Mutating a nanobody against an Actinomycetes transcriptional regulator

The target is a transcriptional regulator from Actinomycetes, possibly a single domain of it: MSITFQPSDLFEGELDKSLLGPPLADVIGKEIPTRMAIPFTSDDSRILSGVWEADPGLSRWEFLERGEAIHVLEGRMVVTEDGGEPVSVEAGTSAIFPIGWQGTWEIHERIRKFFVIFTR

The starting nanobody, numbered sequentially along its chain: QVQLQESGGGLVQPGGSLRLSCAASGFISSIILLRWYRQAPGEEREFVAFIKSKDDRTNYADSVKGRFTISRDNGKNTLYLQMNSLKPEDTAVYFCVAFLRWSDDSWGQGTQVTVSS

The predicted pose of the binder on its target:
């Protein structure tokens, strides 16, 4: 059976609220509120998918044992892999953070994204 | 960080029961779901069961459905695996594993379960 959801239509009462935090995401400076829903979890829990929102802010990310594919619905951020150049990510952009990706996310406008997290 | 410590393993006769426990400590609010995995000598790790932290929804590997029950006690930050009708094939080291909101998984050190043949 397929599982469907509308990431653009998910709202306050359906999202799990939390602060972005270590160790995967180390916030630099001001706290970053997040909101997330995970309507899909694979049978062995190696794949999760859903919607995620985060307020503006700067954070460091270390995807050592998991990766993430995203499609941004709203907002704008700049992602910079360690040793690499900044990449603009905005509404309409898809991005893939392979297992092993490390770098920073600088959210300039509130991000809402569809995501798929996959683990080794 | 999240730390996990398993207990309750041991030696049991076929058809017997054991209950494994896993104590979670540290930044436990980051846990999205908790799992049991097992690994027999010379084998790859095998998924056993998970429970989601938000709604307690569960799933099981086919090999253990109807025999094992995953549960937890939010007040004690403890994950359980009730294992009934144990078989020699269930012999393995059992690991408690946390899938975290903003980190790679956290793994316990494992607890040995041996079902005598």
């Amino acid at each position: 059976m397929s599982i469907t959801f509308q990431p653009s239509d998910l709202f306050e009462g359906e999202l799990d609220k939390s602060l972005l935090g270590p160790p995967l995401a180390d916030v630099i400076g001001k706290e970053i509120p997040t909101r997330m829903a995970i309507p899909f979890t694979s049978d062995d829990s190696r794949i999760l998918s859903g919607v995620w929102e985060a307020d503006p802010g700067l954070s460091r990310w270390e995807f050592l044992e998991r990766g993430e594919a995203i499609h941004v619905l709203e907002g704008r951020m700049v992602v910079t892999e360690d040793g690499g150049e900044p990449v603009s990510v905005e509404a309409g952009t898809s991005a893939i953070f392979p297992i092993g990706w490390q770098g920073t996310w600088e959210i300039h406008e509130r991000i809402r994204k569809f995501f798929v997290i996959f683990t080794r | 960080q999240v730390q996990l410590q398993e207990s309750g393993g041991g030696l049991v006769q076929p058809g017997g029961s054991l209950r494994l426990s896993c104590a979670a400590s540290g930044f436990i609010s980051s846990i999205i779901l908790l799992r049991w995995y097992r690994q027999a000598p010379g084998e790859e790790r095998e998924f056993v069961a998970f429970i989601k932290s938000k709604d307690d929804r569960t799933n099981y590997a086919d090999s253990v459905k109807g025999r094992f029950t995953i549960s937890r006690d939010n007040g004690k930050n403890t994950l359980y695996l009730q294992m009934n009708s144990l078989k020699p094939e269930d012999t393995a080291v059992y690991f408690c594993v946390a899938f975290l909101r903003w980190s790679d998984d956290s793994w316990g050190q494992g607890t040995q379960v041996t079902v005598s043949s």

All structures here are computed, so every effect on binding is a prediction rather than a measurement.

1. Binder L100, in CDR3, hydrogen-bonds through its backbone to target R66. What happens to binding when the nanobody carries L100P? Result: Binding probably deteriorates, and the starting design is retained. The variant has no reliable placement on the target. Proline restricts the backbone and lacks an amide hydrogen, so it may disturb the loop shape that meets R66.

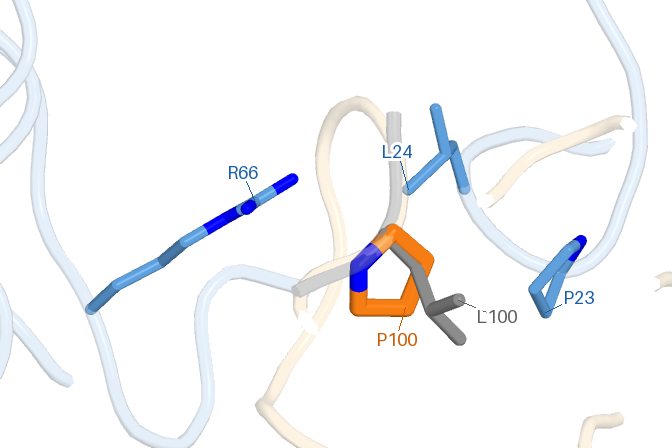
L100P beside target P23, L24 and R66, with the old side chain gray, the new one orange and target residues blue. Here and below, any dashes link polar atoms that lie close in one sampled model; the text counts only contacts that most of the models share.

2. Binder S30, in CDR1, makes no lasting contact with the target. How does S30N compare in affinity with the starting design? Result: It is predicted to outperform it, and S30N is carried forward. N30 hydrogen-bonds to the backbone of target P22, suggesting that the longer amide spans a gap that serine cannot.

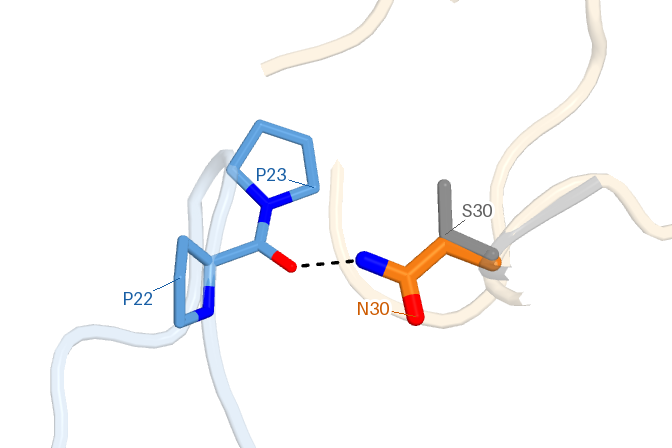
S30N with target P22 and P23.

3. In the binder's CDR2, K52 hydrogen-bonds to target T41 and D55 has no regular partner. In CDR3, W102 rests against target L19, L20, G21 and W61. What is the binding outcome of combining K52F, D55S and W102N? Result: A predicted improvement, and all three are kept. F52 lies against target I38 and T41, while S55 remains free. N102 touches target L20, L24 and W61 and forms a backbone-to-backbone hydrogen bond with target E62. Binder I32 now reaches target M36, and binder K54 reaches target D16 and K17. The losses are binder F99's contact with target T119, R101's salt bridge to target D16 and D104's bond to the backbone of target R66. Phenylalanine plausibly suits the nonpolar I38, and the smaller asparagine may let CDR3 reseat, but no single mutation can be credited.

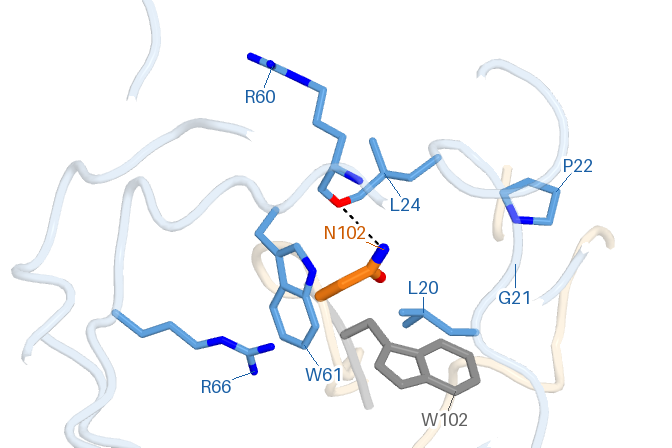
W102N among target L20, L24, R60, W61 and nearby residues.

4. Binder R57, in CDR2, hydrogen-bonds to the backbone of target I38. Is R57W a gain, a loss or neutral for binding? Result: A large predicted loss, so R57 stays. The nanobody binds in a different orientation, where W57 has no consistent partner. A rigid indole probably cannot reach the backbone as arginine's long, flexible side chain does.

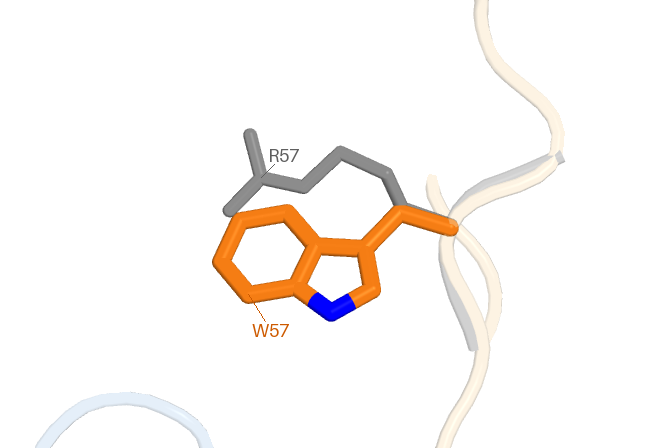
R57W, with the earlier binder overlaid on the new pose.

5. Binder I28, in CDR1, has no stable contact with the target. Does I28T give tighter, looser or the same binding? Result: Tighter, by prediction, and I28T joins the best design so far. T28 does not engage the target either, although binder R101 gains a contact with target L20. The contacts at position 28 do not explain the benefit, which may be indirect.

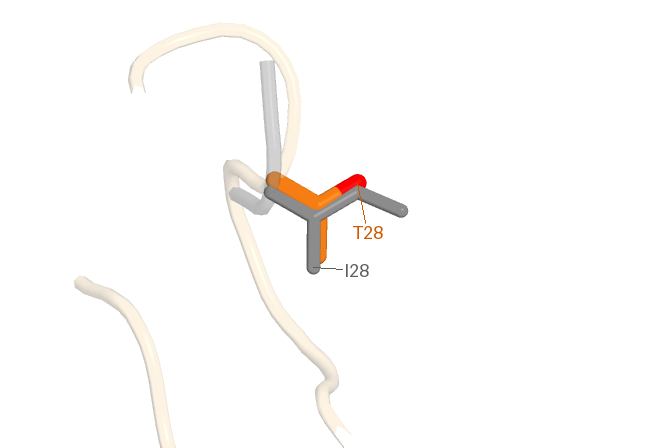
I28T, with no target residue near enough to draw.

6. Binder R101, in CDR3, now lies against target L20, W52 and W61. It forms a salt bridge with target E68, bonds through its backbone to target R66 and sits near the like-charged target K113. What happens to binding with R101F? Result: Binding probably deteriorates sharply, and the mutation is dropped. F101 finds target M36, W52, W61, F115 and I117, but the salt bridge is gone. So are hydrogen bonds from binder N102 to target R60 and E62, and from binder D104 to target E62. The added nonpolar contact apparently cannot repay these polar losses.

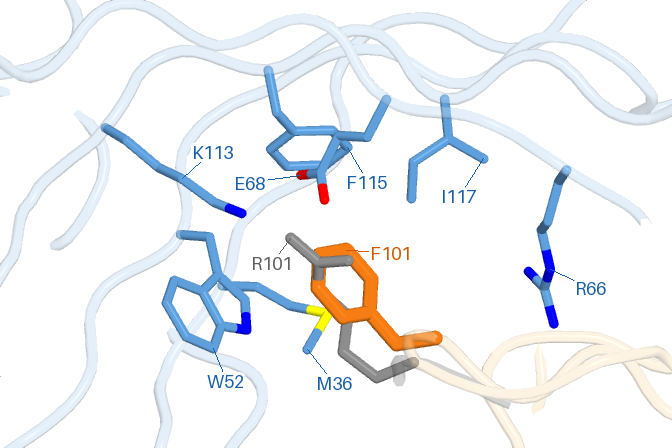
R101F among target M36, W52, R66, E68, K113, F115 and I117.

7. Binder L100, R101 and S103 all bond to target R66 through the CDR3 backbone. R101 also pairs with target E68, and S103 touches target L24. How does the variant with L100P, R101F and S103L compare with the best design so far? Result: It matches it closely in predicted affinity and is not adopted. P100 meets target P23, L24 and R66, F101 moves to target E65, and L103 only grazes target E62 and L64. Binder N30 gains contacts with target L19, L20 and G21, while binder Q1, S29 and N102 lose target P23, S18 and L20, respectively. The rearranged interface seems to gain about as much as it gives up.

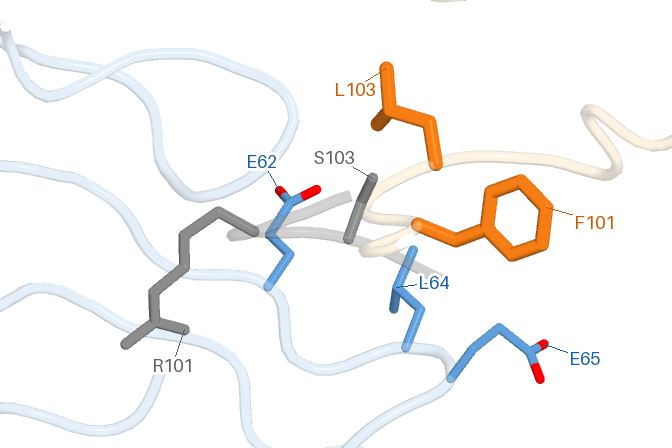
R101F and S103L near target E62, L64 and E65, with the earlier binder overlaid on the new pose.

8. Binder S103 sits against target L24, its backbone bonded to target R66. What is the binding outcome of S103L alone? Result: A large predicted reduction, so S103 stays. No dependable binding mode emerges. Leucine may be too bulky for the existing loop arrangement, while the different arrangement in step 7 may make room for it.

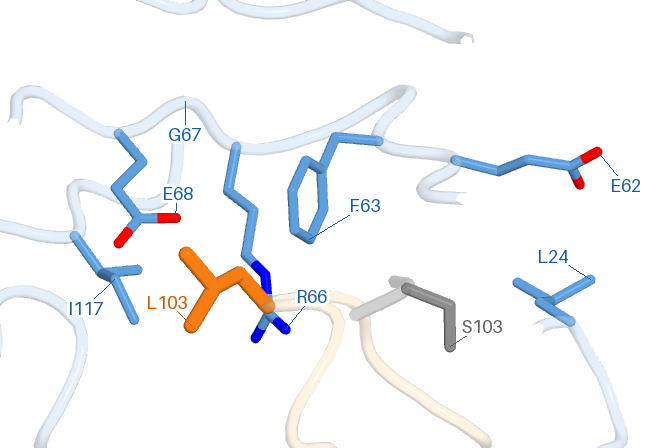
S103L placed on the earlier pose, near target L24, E62, F63 and R66.

9. In the binder's CDR1, F27 touches target P22, the S29 backbone bonds to target S18, and I32 touches target M36. Are F27V, S29F and I32S together a gain, a loss or neutral? Result: A large loss in predicted binding, and none is kept. The complex cannot be modelled with confidence. Shrinking two nonpolar side chains could remove useful packing, and the new ring could crowd the target, but these effects cannot be separated.

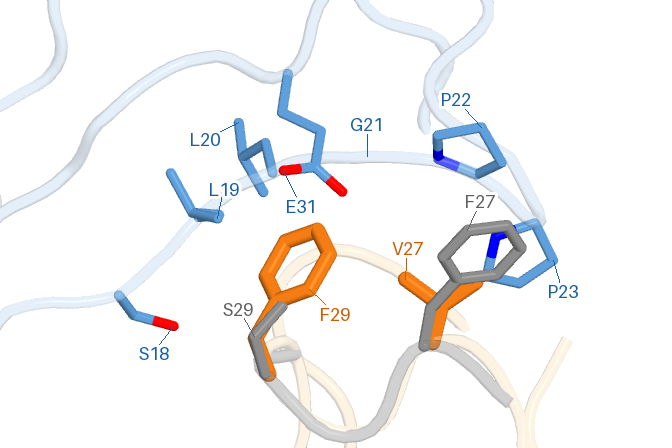
F27V and S29F placed on the earlier pose, beside target S18 through P23 and E31.

10. Binder L100 retains its backbone bond to target R66 in the best design so far. In this background, does L100P give tighter, looser or the same binding? Result: Much looser, by prediction, so L100 stays. The nanobody docks differently, and P100 makes no lasting contact. As in step 1, proline probably distorts the loop. It is tolerated only alongside the other mutations of step 7.

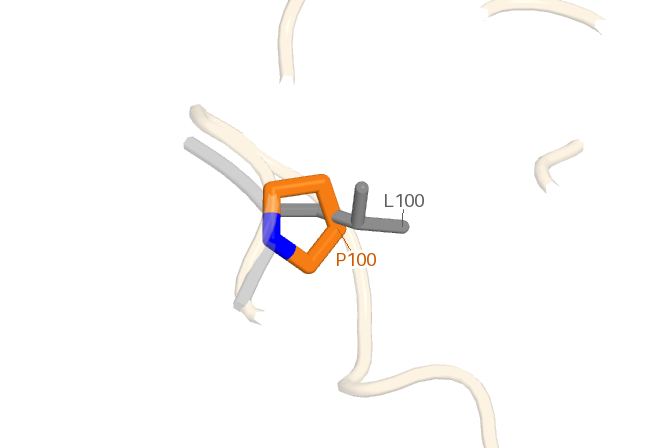
L100P, with the earlier binder overlaid on the new pose.

11. Binder F27, in CDR1, rests on target P22. What happens to binding with F27Y? Result: Binding probably deteriorates, and F27 is retained. Y27 has no stable partner. Binder R101 also loses target L20, and binder N102 and D104 lose hydrogen bonds to target R60 and E62, respectively. The added hydroxyl may unsettle the ring's fit against proline, with effects that spread to CDR3.

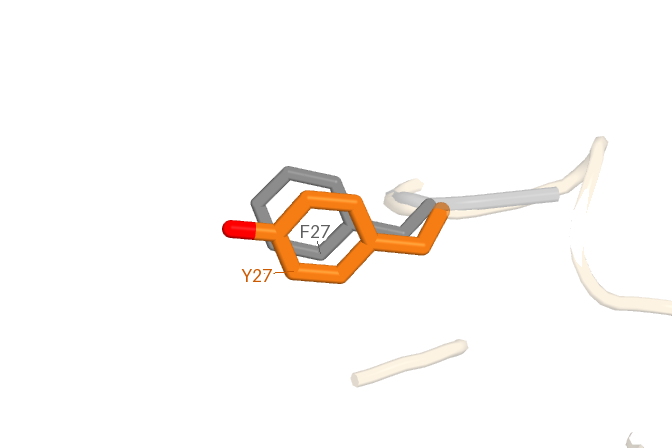
F27Y, with the earlier binder overlaid on the new pose.

12. Binder K54, in CDR2, touches target D16 and bonds to the backbone of target K17. In CDR3, R101 pairs with target E68 and S103 touches target L24. How does the variant with K54N, R101F and S103L compare with the best design so far? Result: It falls far short in predicted affinity and is discarded. N54 keeps only target D16, F101 lies against target M36, W52, F115 and I117, and L103 meets target E62. Binder Q1 loses target P23. Both mutated CDR3 residues still bond to target R66, so those backbone bonds appear insufficient on their own. The missing salt bridge may contribute, though this step does not isolate it.

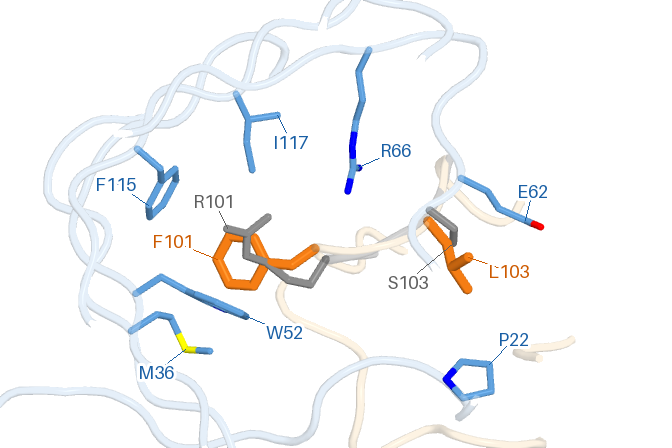
R101F and S103L among target M36, W52, E62, R66, F115 and I117.

13. Binder R57 links CDR2 to the backbone of target I38. What is the binding outcome of R57Y? Result: A large predicted reduction, so R57 stays. The variant finds no convincing position on the target. Together with step 4, this suggests that an aromatic side chain, even one able to donate a hydrogen bond, lacks the reach or flexibility needed here.

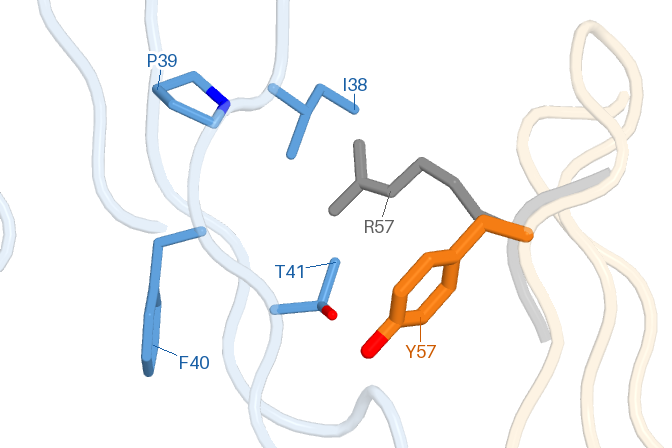
R57Y placed on the earlier pose, beside target I38, P39, F40 and T41.

14. Binder D104, in CDR3, lies along target F63, L64 and E65. It hydrogen-bonds to the backbones of the last two and pairs its own backbone with that of target E62. Is D104E a gain, a loss or neutral? Result: A large predicted loss, and D104 is retained. The modelled placement becomes unreliable. Since the charge is unchanged, length is the likely cause: an extra methylene could push the carboxylate out of register with the target backbone.

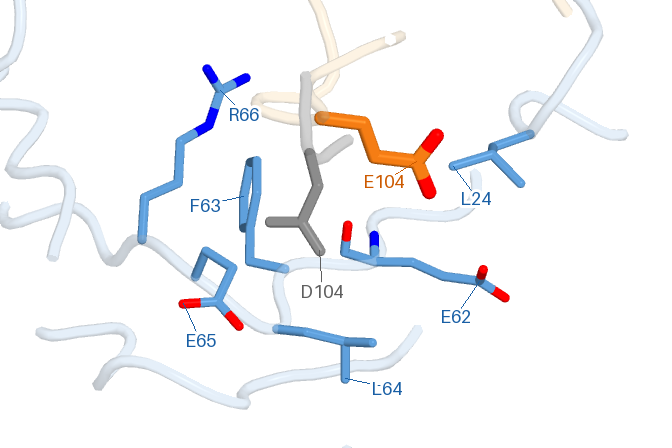
D104E placed on the earlier pose, beside target L24 and E62 through R66.

15. Binder N59, in CDR2, hydrogen-bonds to the backbone of target D43. Does N59L give tighter, looser or the same binding? Result: Much looser binding is expected, so N59 stays. The nanobody takes another orientation, with L59 against target P22. Leucine is similar in size but its side chain cannot hydrogen-bond, which probably removes an anchor on this acidic loop.

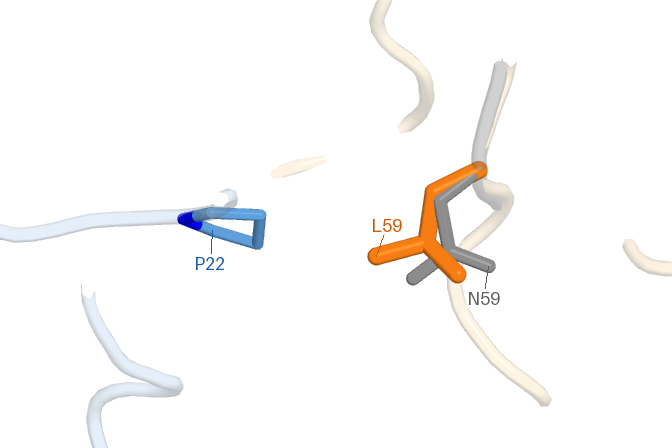
N59L near target P22, with the earlier binder overlaid on the new pose.

16. Binder N30, in CDR1, now only brushes the target stretch from S18 to P23. What happens to binding with N30I? Result: Binding probably deteriorates sharply, and N30 is retained. The nanobody shifts, leaving I30 without a regular partner. Binder F27, S29 and F50 lose target P22, S18 and D44, respectively. Such light contacts at N30 hardly explain the size of the effect, but branched, nonpolar isoleucine may alter the shape of CDR1.

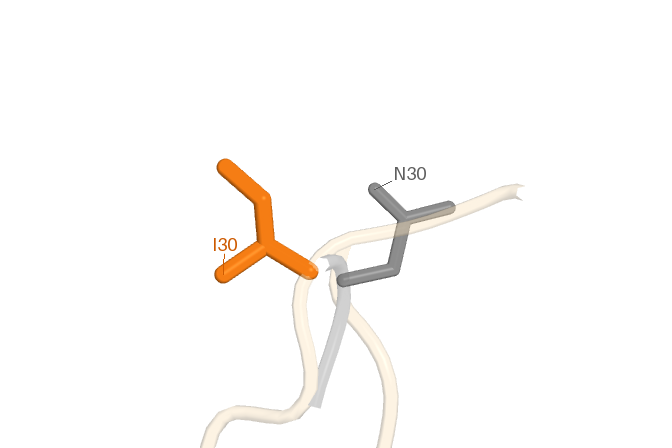
N30I, with the earlier binder overlaid on the new pose.

The best design overall comes from step 5 and carries I28T, S30N, K52F, D55S and W102N: QVQLQESGGGLVQPGGSLRLSCAASGFTSNIILLRWYRQAPGEEREFVAFIFSKSDRTNYADSVKGRFTISRDNGKNTLYLQMNSLKPEDTAVYFCVAFLRNSDDSWGQGTQVTVSS

It is predicted to bind far better than the starting design, with moderate confidence in the modelled interface.

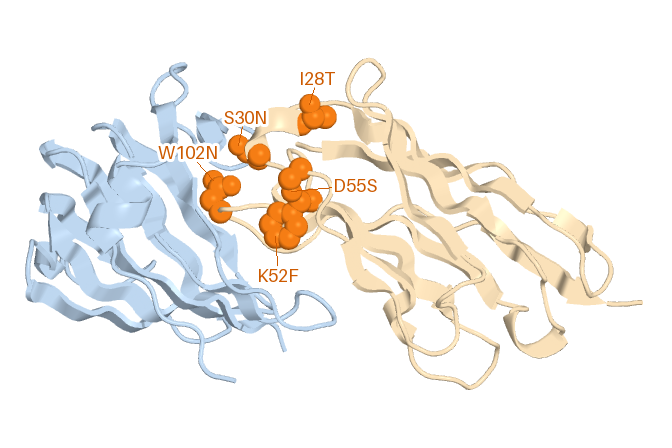
The final complex, with the target pale blue, the binder pale orange and side chains that differ from the start as orange spheres.

For this target, the predictions favor a CDR3 that follows target residues R60 to E68 with precise polar contacts. That means arginine at binder position 101 for target E68, compact asparagine and serine at 102 and 103, and aspartate at 104 for the target backbone. Target R66 is held by the CDR3 backbone and by binder F99 and D105, neither of which is varied here.

In CDR2, the predictions favor the hydrogen-bonding side chains of R57 and N59, which meet the backbones of target I38 and D43. Binder F52 adds nonpolar contact, although it and N102 are supported only as part of a combination with S55. In CDR1, they favor phenylalanine at 27 against target P22, with polar threonine and asparagine at 28 and 30.

They disfavor aromatics at binder position 57, aliphatic replacements at 30 or 59, and even the conservative F27Y and D104E. L100P, R101F and S103L each weaken predicted binding alone, and together they only break even.